# Side-chain substitutions in a minibinder against a Hymenobacter ASCH domain-containing protein

The surface covered by the binder on this ASCH domain-containing protein from Hymenobacter was made of strands and their neighboring loops. Leucines and prolines offered nonpolar patches, histidines offered rings capable of both packing and hydrogen bonding, and arginine and glutamate supplied charges.

Target sequence: MILGFDPAFAAPIQAGTKIHTIRRGYRWQAGQLISFCLNADQATGQTFHPDNTVSSIQHLRILHGQHLFIDERPILGAELEQLAQHDGFPNSEALLNWFHYHYGPLFEGQLIHWTPARY

Starting minibinder, 71 residues: MTKAEIYAAMKELEARSYLPAYEEYDRLMRPLRRKGRRGEGPTGAERAEYARIQRKFAAFFRELDELLAQL

Predicted structure:
């Protein structure tokens, strides 16, 4: 399975500071192989990090770029800041604004882990 | 209320309030986005419908904040 990333996320992934990714939909499951790719939508797409395995999945919703839920639990305060930083954003506002801009008032998807961390 | 009961109430509130408003929003915005790509802006009626839907979202967030305050 290929995960495509913007180039800005390659260094945080390589450094181990980005430890999960958020994807729309429900197509991922634990045990799947991960290939980390830049420009995966182009013929010249290339890997930039050793392959890994999906360790776990959490279901995630973001409402109005304001409230983030893992399953039915709201993620708030310092925990939300940590989640945003572990996803490669500088802070929660940056993460929430990015998803609101790209998906509008409702995002539903998966938090894809390749470390033991969970929320 | 327990944490589990508060979480269930938020899920129920989302289903009865947020999701219906989102469906109205989506129905309004699909044609508006197509018009916008052609450089065409919304009509007065479309702006009024947008404002009405935004008031539904605001009502939802007021109730959600009341539940969050109980955590």
């Amino acid at each position: 399975m290929i995960l495509g990333f913007d180039p800005a996320f390659a260094a945080p992934i390589q450094a181990g500071t980005k430890i999960h990714t958020i994807r729309r939909g429900y197509r991922w499951q634990a045990g799947q192989l991960i290939s980390f790719c830049l420009n995966a939508d182009q013929a010249t797409g290339q890997t930039f990090h050793p392959d890994n395995t999906v360790s776990s999945i959490q279901h995630l919703r973001i409402l109005h770029g304001q409230h983030l839920f893992i399953d039915e639990r709201p993620i708030l305060g310092a925990e939300l800041e940590q989640l945003a930083q572990h996803d490669g954003f500088p802070n929660s506002e940056a993460l929430l604004n990015w998803f609101h801009y790209h998906y509008g008032p409702l995002f539903e998807g998966q938090l894809i882990h390749w470390t033991p961390a969970r929320y | 209320m327990t944490k589990a009961e508060i979480y269930a109430a938020m899920k129920e509130l989302e289903a009865r309030s947020y999701l219906p408003a989102y469906e109205e929003y989506d129905r309004l915005m699909r044609p508006l986005r197509r018009k916008g790509r052609r450089g065409e802006g919304p009509t007065g009626a479309e702006r009024a419908e947008y404002a009405r839907i935004q008031r539904k979202f605001a009502a939802f967030f007021r109730e959600l904040d009341e539940l969050l305050a109980q955590l």

Two binder helices met this surface. The first reached from the target's Glu72, Arg73 and Pro74, past Arg61, Leu63 and His64, to Pro105 and Leu106. The second lay against target Leu63, His64, His67 and Pro74.

Every substitution was made in the binder, and each variant was compared with the template, meaning the best design up to that point. All structures and effects on binding were computed predictions, untested by experiment.

## Phe60 to Asp

The first variant had aspartate in place of Phe60, whose ring rested on target Leu63. It was far inferior by the score, and no reliable bound arrangement emerged. A carboxylate probably suited this nonpolar neighborhood poorly, since leucine cannot replace the water that a buried charge gives up.

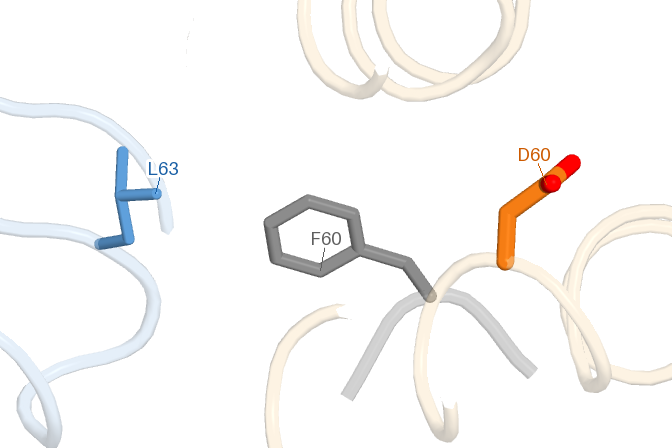
Aspartate (orange) in place of Phe60 (gray), overlaid on the template's pose, beside target Leu63 (blue). Here and below, any dashes link polar atoms that lie close in one sampled model; some don't hold up in repeat predictions, and the text doesn't count them.

## Tyr7 to Leu, Tyr18 to Gln, Phe61 to His

Leucine stood in place of Tyr7, glutamine in place of Tyr18 and histidine in place of Phe61. Tyr7 had touched target Arg73 and Pro74, and Phe61 target His64 and His67. Tyr18 had nestled against target Leu63, His64 and Leu106, hydrogen bonding to His64 and the Pro105 backbone. By the score, the combination was greatly inferior. It could not be placed with confidence, perhaps because aromatic packing changed on both helices.

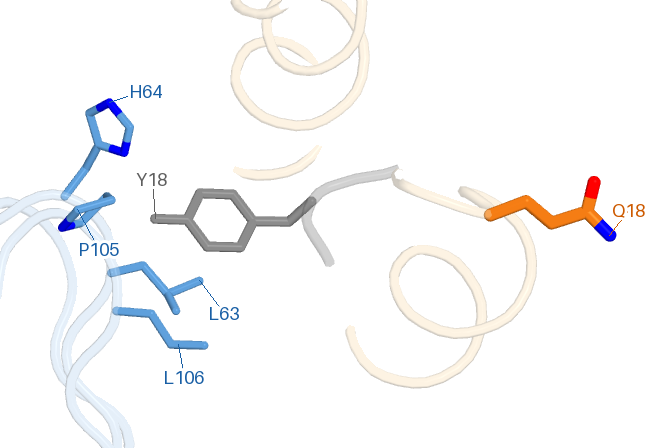
Glutamine in place of Tyr18, on the template's pose, with target Leu63, His64, Pro105 and Leu106.

## Tyr7 to Arg, Lys11 to Met, Tyr22 to Arg

Arginines went in place of Tyr7, beside target Arg73 and Pro74, and Tyr22, which lay on target Pro105 and Leu106. Methionine in place of Lys11 changed the salt-bridge partner of target Glu72. The variant proved far inferior by the score, and its position was uncertain. The arginines may have matched the proline-bearing loops poorly.

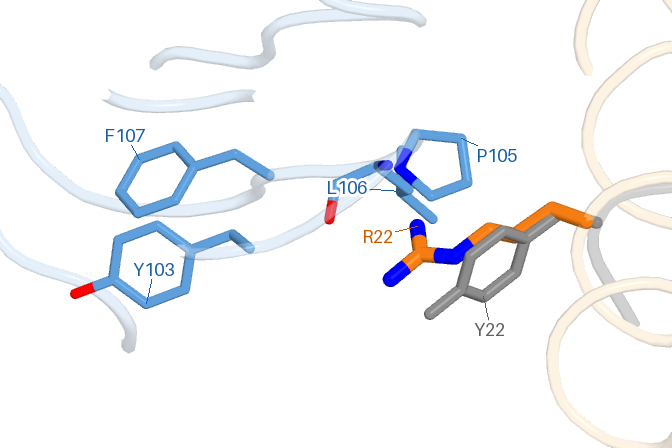
Arginine in place of Tyr22, on the template's pose, near target Pro105 and Leu106.

## Tyr18 to Leu

Leucine in place of Tyr18 altered only the residue bridging target Leu63, His64, Pro105 and Leu106. This design was much inferior by the score and yielded no dependable complex. Nonpolar character alone was apparently insufficient: leucine has neither tyrosine's flat ring nor its hydrogen-bonding hydroxyl.

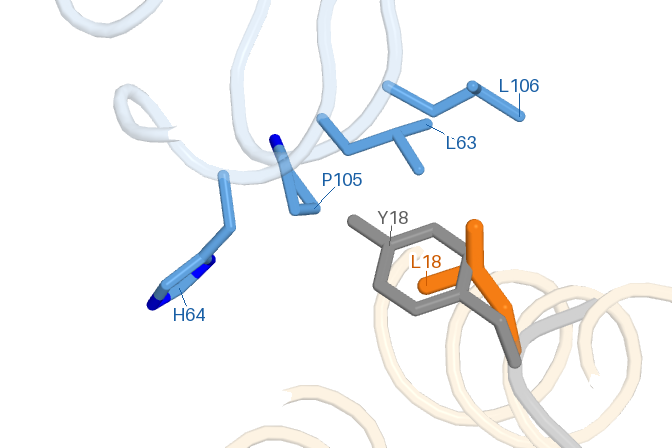
Leucine in place of Tyr18, with target Leu63, His64, Pro105 and Leu106.

## Lys11 to Asp, Phe57 to Leu, Asp65 to His

This variant carried aspartate in place of Lys11, leucine in place of Phe57 and histidine in place of Asp65. On the target, the originals had respectively paired with Glu72, leaned on His64 and grazed His67. The score marked it as far inferior, and its contacts were unresolved. Repulsion between the new aspartate and target Glu72 was one possible cause.

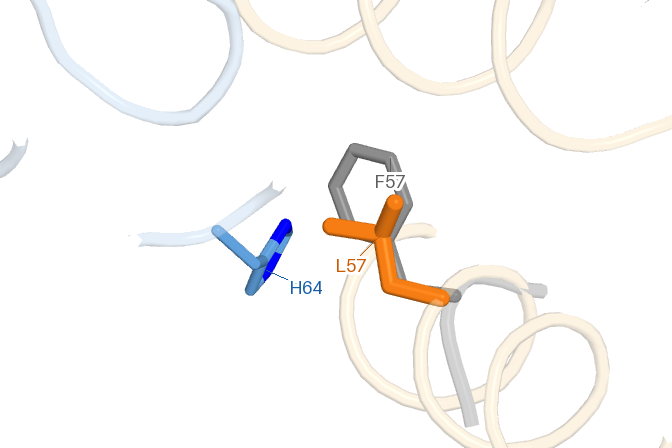
Leucine in place of Phe57, on the template's pose, beside target His64.

## Tyr18 to Thr, Tyr22 to Val

Threonine in place of Tyr18 and valine in place of Tyr22 exchanged rings that together covered target Leu63, His64, Pro105 and Leu106. The pair was inferior by a wide margin in the score, with no settled binding position. These short, branched side chains probably could not reach as far.

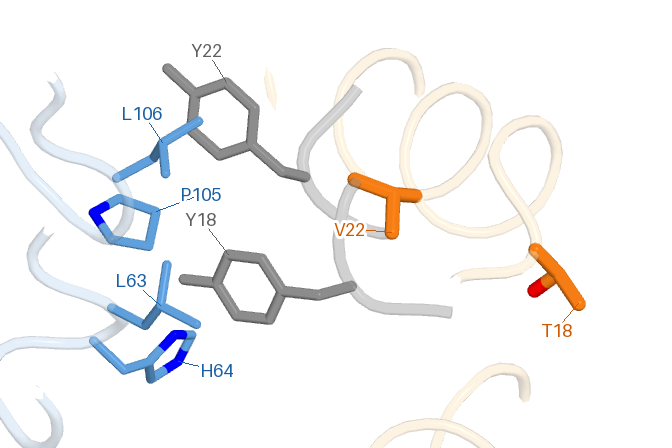
Threonine and valine in place of Tyr18 and Tyr22, on the template's pose, near target His64, Pro105 and Leu106.

## Tyr7 to Phe, Tyr18 to Gln, Gln54 to Met

Phenylalanine went in place of Tyr7, next to target Arg73 and Pro74, with glutamine in place of Tyr18 and methionine in place of Gln54. Tyr18 had hydrogen bonded to target His64, which Gln54 only brushed. The result was far inferior by the score and lacked a credible placement. Glutamine can hydrogen bond but may have missed the ring's packing, although its effect was not isolated.

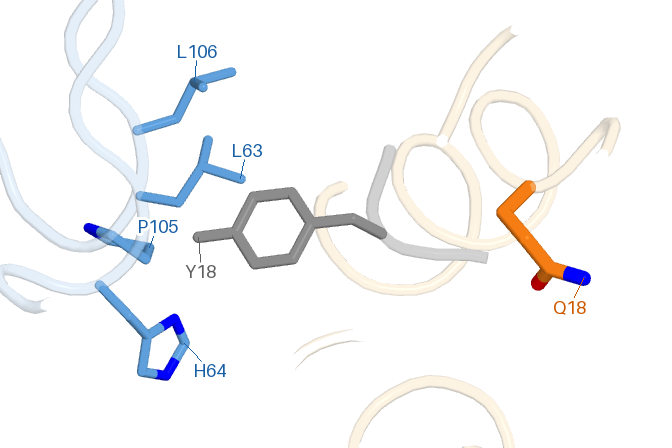
Glutamine in place of Tyr18, on the template's pose, among target Leu63, His64, Pro105 and Leu106.

## Met10 to Gln, Tyr22 to Ser, Phe61 to Leu

Glutamine in place of Met10 accompanied serine in place of Tyr22 and leucine in place of Phe61. The target partners had been Pro74 for Met10, Pro105 and Leu106 for Tyr22, and His64 and His67 for Phe61. Greatly inferior by the score, this variant also had no well-defined interface. The two polar replacements may have removed useful nonpolar surface.

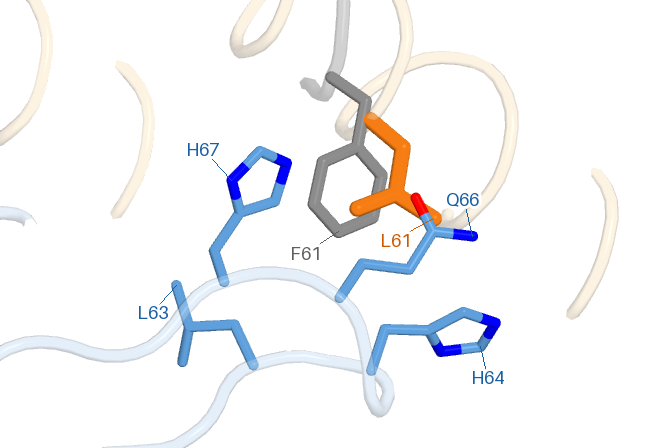
Leucine in place of Phe61, with target Leu63, His64, Gln66 and His67.

## Lys11 to Asn, Tyr18 to Ser

Asparagine stood in place of Lys11, the partner of target Glu72, and serine in place of Tyr18, which linked target His64 and Pro105. The design was far inferior by the score, and its orientation remained unclear. Asparagine cannot form a salt bridge, and serine's hydroxyl probably fell short of tyrosine's partners.

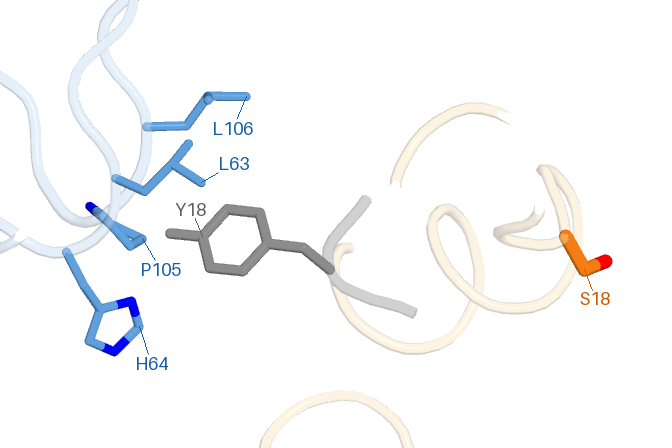
Serine in place of Tyr18, on the template's pose, with target Leu63, His64, Pro105 and Leu106.

## Lys11 to Thr, Glu14 to Trp, Phe57 to Tyr

The substitutions were threonine in place of Lys11, tryptophan in place of Glu14 and tyrosine in place of Phe57. Lys11 had paired with target Glu72, Glu14 had paired with target Arg61 while touching Leu63, and Phe57 had met target His64. By the score the variant was much inferior, and no trustworthy complex resulted. Removing both salt bridges while adding bulk may have spoiled the fit.

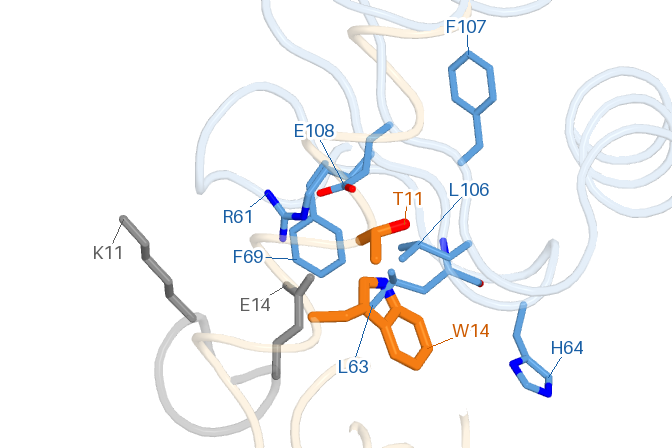
Tryptophan and threonine in place of Glu14 and Lys11, on the template's pose, near target Arg61, Leu63 and Phe69.

## Tyr18 to Leu, Tyr25 to Ile, Leu68 to Trp

Leucine in place of Tyr18, beside target His64, returned with isoleucine in place of Tyr25 and tryptophan in place of Leu68. The latter two positions had contacted target Pro105 and Pro74, respectively. This variant was inferior by the score, so the starting design remained the template. With its placement unreliable, no contacts explained why it lost less ground than the Tyr18 substitution alone.

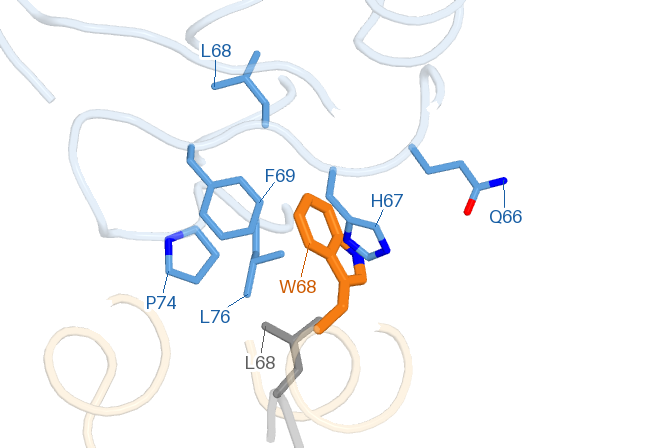
Tryptophan in place of Leu68, on the template's pose, near target His67, Phe69, Pro74 and Leu76.

## Met10 to Ile

Isoleucine went in place of Met10, which lay against target Pro74. The variant was far superior by the score and became the template. Ile10 packed against target Phe69 instead, while binder Asp65, on the other helix, gained a hydrogen bond to target His67. The branched, less flexible side chain probably fitted the aromatic ring well and may have adjusted how both helices sat.

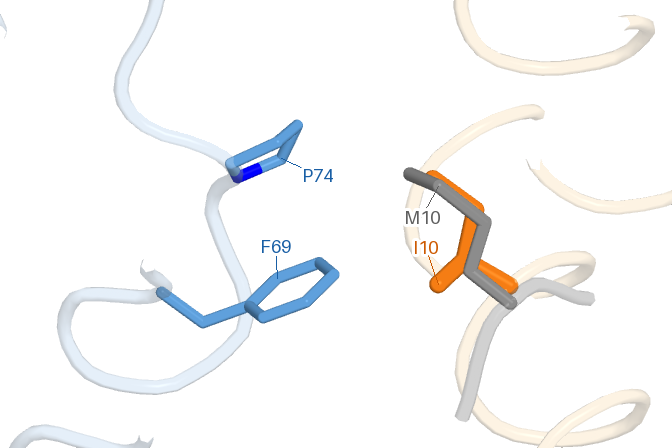
Isoleucine in place of Met10, with target Phe69 and Pro74.

## Tyr7 to Trp, Phe60 to Leu

The Ile10 template received tryptophan in place of Tyr7, which touched target Arg73 and Pro74, and leucine in place of Phe60, which touched target Leu63. The outcome was far inferior by the score, without a convincing bound arrangement. The larger indole may have crowded the loop, but the two effects could not be separated.

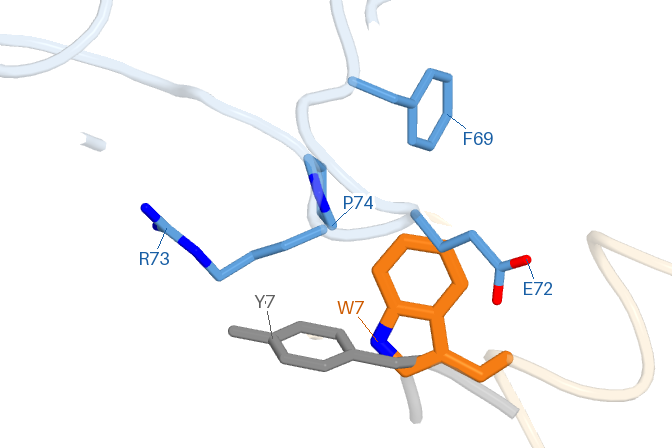
Tryptophan in place of Tyr7, with target Phe69, Glu72, Arg73 and Pro74.

## Lys11 to Arg, Glu14 to Thr, Asp65 to Glu

Arginine in place of Lys11 came with threonine in place of Glu14 and glutamate in place of Asp65. The originals had made salt bridges to target Glu72 and Arg61 and a hydrogen bond to target His67, respectively. The score rated this variant superior, and all three substitutions were carried forward.

Arg11 kept the salt bridge and Glu65 the hydrogen bond, whereas Thr14 merely skimmed target Arg61 and Leu63. The longer side chains may have reached their partners more comfortably, though none was tested alone. The bridge to target Arg61 appeared dispensable in this setting.

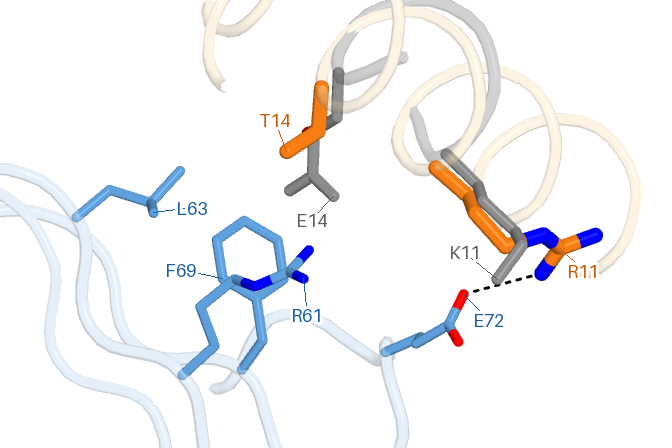
Threonine and arginine in place of Glu14 and Lys11, with target Arg61, Leu63, Phe69 and Glu72.

## Leu64 to Tyr

Tyrosine stood in place of binder Leu64, a second-helix residue resting on target His67. It was far inferior by the score. Tyr64 touched target His67 and Phe69 and hydrogen bonded to His67, binder Leu68 reached target Leu76, and binder Tyr18 gained a hydrogen bond to the backbone of target His64. However, Tyr18 left target Leu106, and binder Glu65 lost its bond to His67. The larger ring may have unsettled the existing fit despite its new contacts.

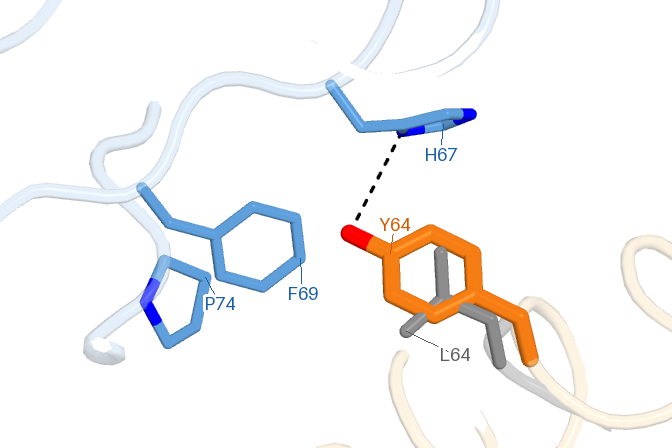
Tyrosine in place of Leu64, with target His67, Phe69 and Pro74.

## Leu64 to His

Histidine was next tried in place of the same Leu64, against target His67. This too was greatly inferior by the score, and its contacts could not be established. Taken with the tyrosine result, it suggested that the position preferred an aliphatic side chain to a ring bearing polar atoms.

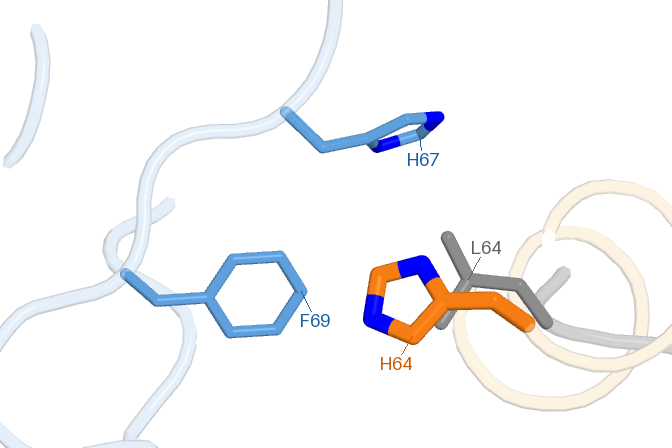
Histidine in place of Leu64, with target His67 and Phe69.

## Tyr7 to Arg, Ala9 to Glu, Gln54 to Met

Arginine in place of Tyr7 was combined with glutamate in place of Ala9 and methionine in place of Gln54. Only Tyr7 had made persistent contacts, with target Arg73 and Pro74. The variant was inferior by the score and was set aside. Arg7 lay against target Arg73 but no longer met Pro74, while Glu9 and Met54 found no lasting partners. Repulsion between the arginines possibly outweighed the contacts gained by binder Tyr18 and Leu19 around target His64, Pro105 and Leu106.

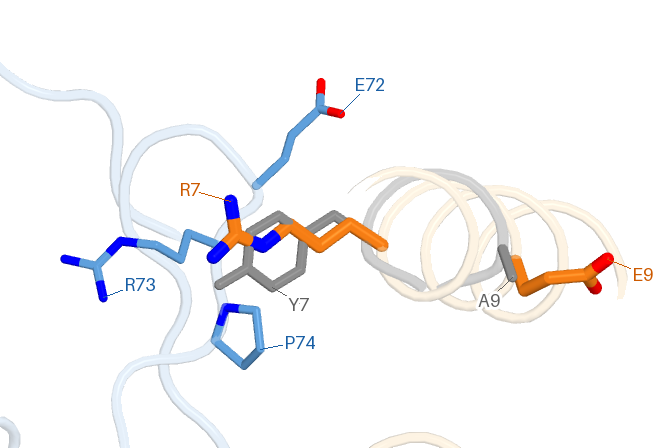
Arginine and glutamate in place of Tyr7 and Ala9, with target Glu72, Arg73 and Pro74.

## Phe60 to Ala, Phe61 to Leu

Alanine went in place of Phe60 and leucine in place of Phe61. Both rings had touched target Leu63, and Phe61 also target His64 and His67. Superior by the score, the pair was kept.

Ala60 had no consistent contact, and Leu61 touched only target His64. Binder Tyr18 traded packing on target Leu106 for Pro105 and gained a hydrogen bond to the His64 backbone, while binder Leu19 took up Leu106. Less bulk on the second helix may have let the first settle differently, although similar contacts had also appeared in inferior variants. Alanine's acceptance suggested that aspartate at position 60 had suffered from its charge more than its size.

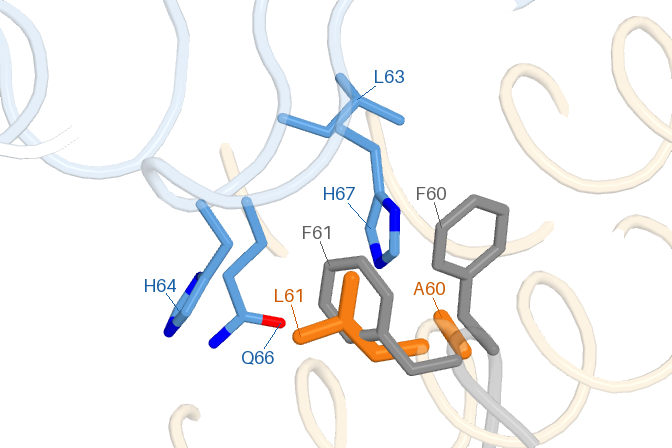
Leucine and alanine in place of Phe61 and Phe60, with target Leu63, His64, Gln66 and His67.

## The resulting design and the target's preferences

This last template was the best overall, far superior to the start by the score and with a confidently predicted interface. It carried Ile10, Arg11, Thr14, Ala60, Leu61 and Glu65.

Final sequence: MTKAEIYAAIRELTARSYLPAYEEYDRLMRPLRRKGRRGEGPTGAERAEYARIQRKFAAALRELEELLAQL

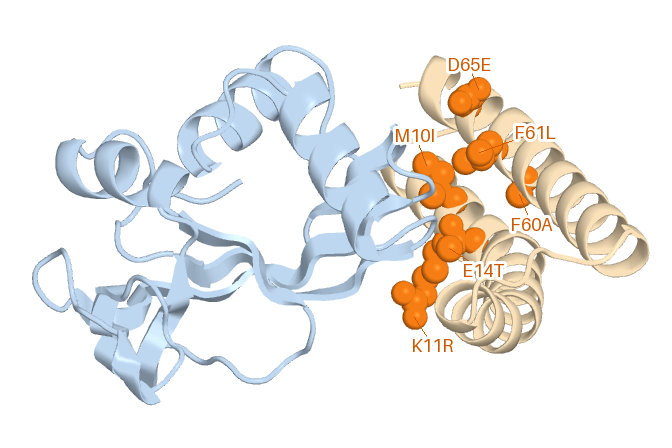
The final complex, with the target pale blue, the binder pale orange and side chains that differ from the start as orange spheres.

The predictions favored tyrosine at binder position 18, combining ring packing with hydrogen bonds to target His64 and the Pro105 backbone. They also favored aliphatic residues over the target's aromatic ones: Ile10 on target Phe69, and Leu64 on target His67 and Phe69. Single substitutions supported each of these choices.

Less direct evidence, from combined substitutions, favored keeping binder Tyr7, Tyr22, Tyr25, Phe57 and Leu68 against the proline-bearing loops. It also supported a positive residue at position 11 facing target Glu72, a carboxylate at 65 facing target His67, and smaller nonpolar residues together at 60 and 61.

The predictions disfavored replacing binder Tyr18, putting aspartate at 60, or putting tyrosine or histidine at 64. More tentatively, they argued against like charges beside target Glu72 and Arg73. Predicted binding appeared to depend more on how well each side chain suited its site than on simply adding contacts.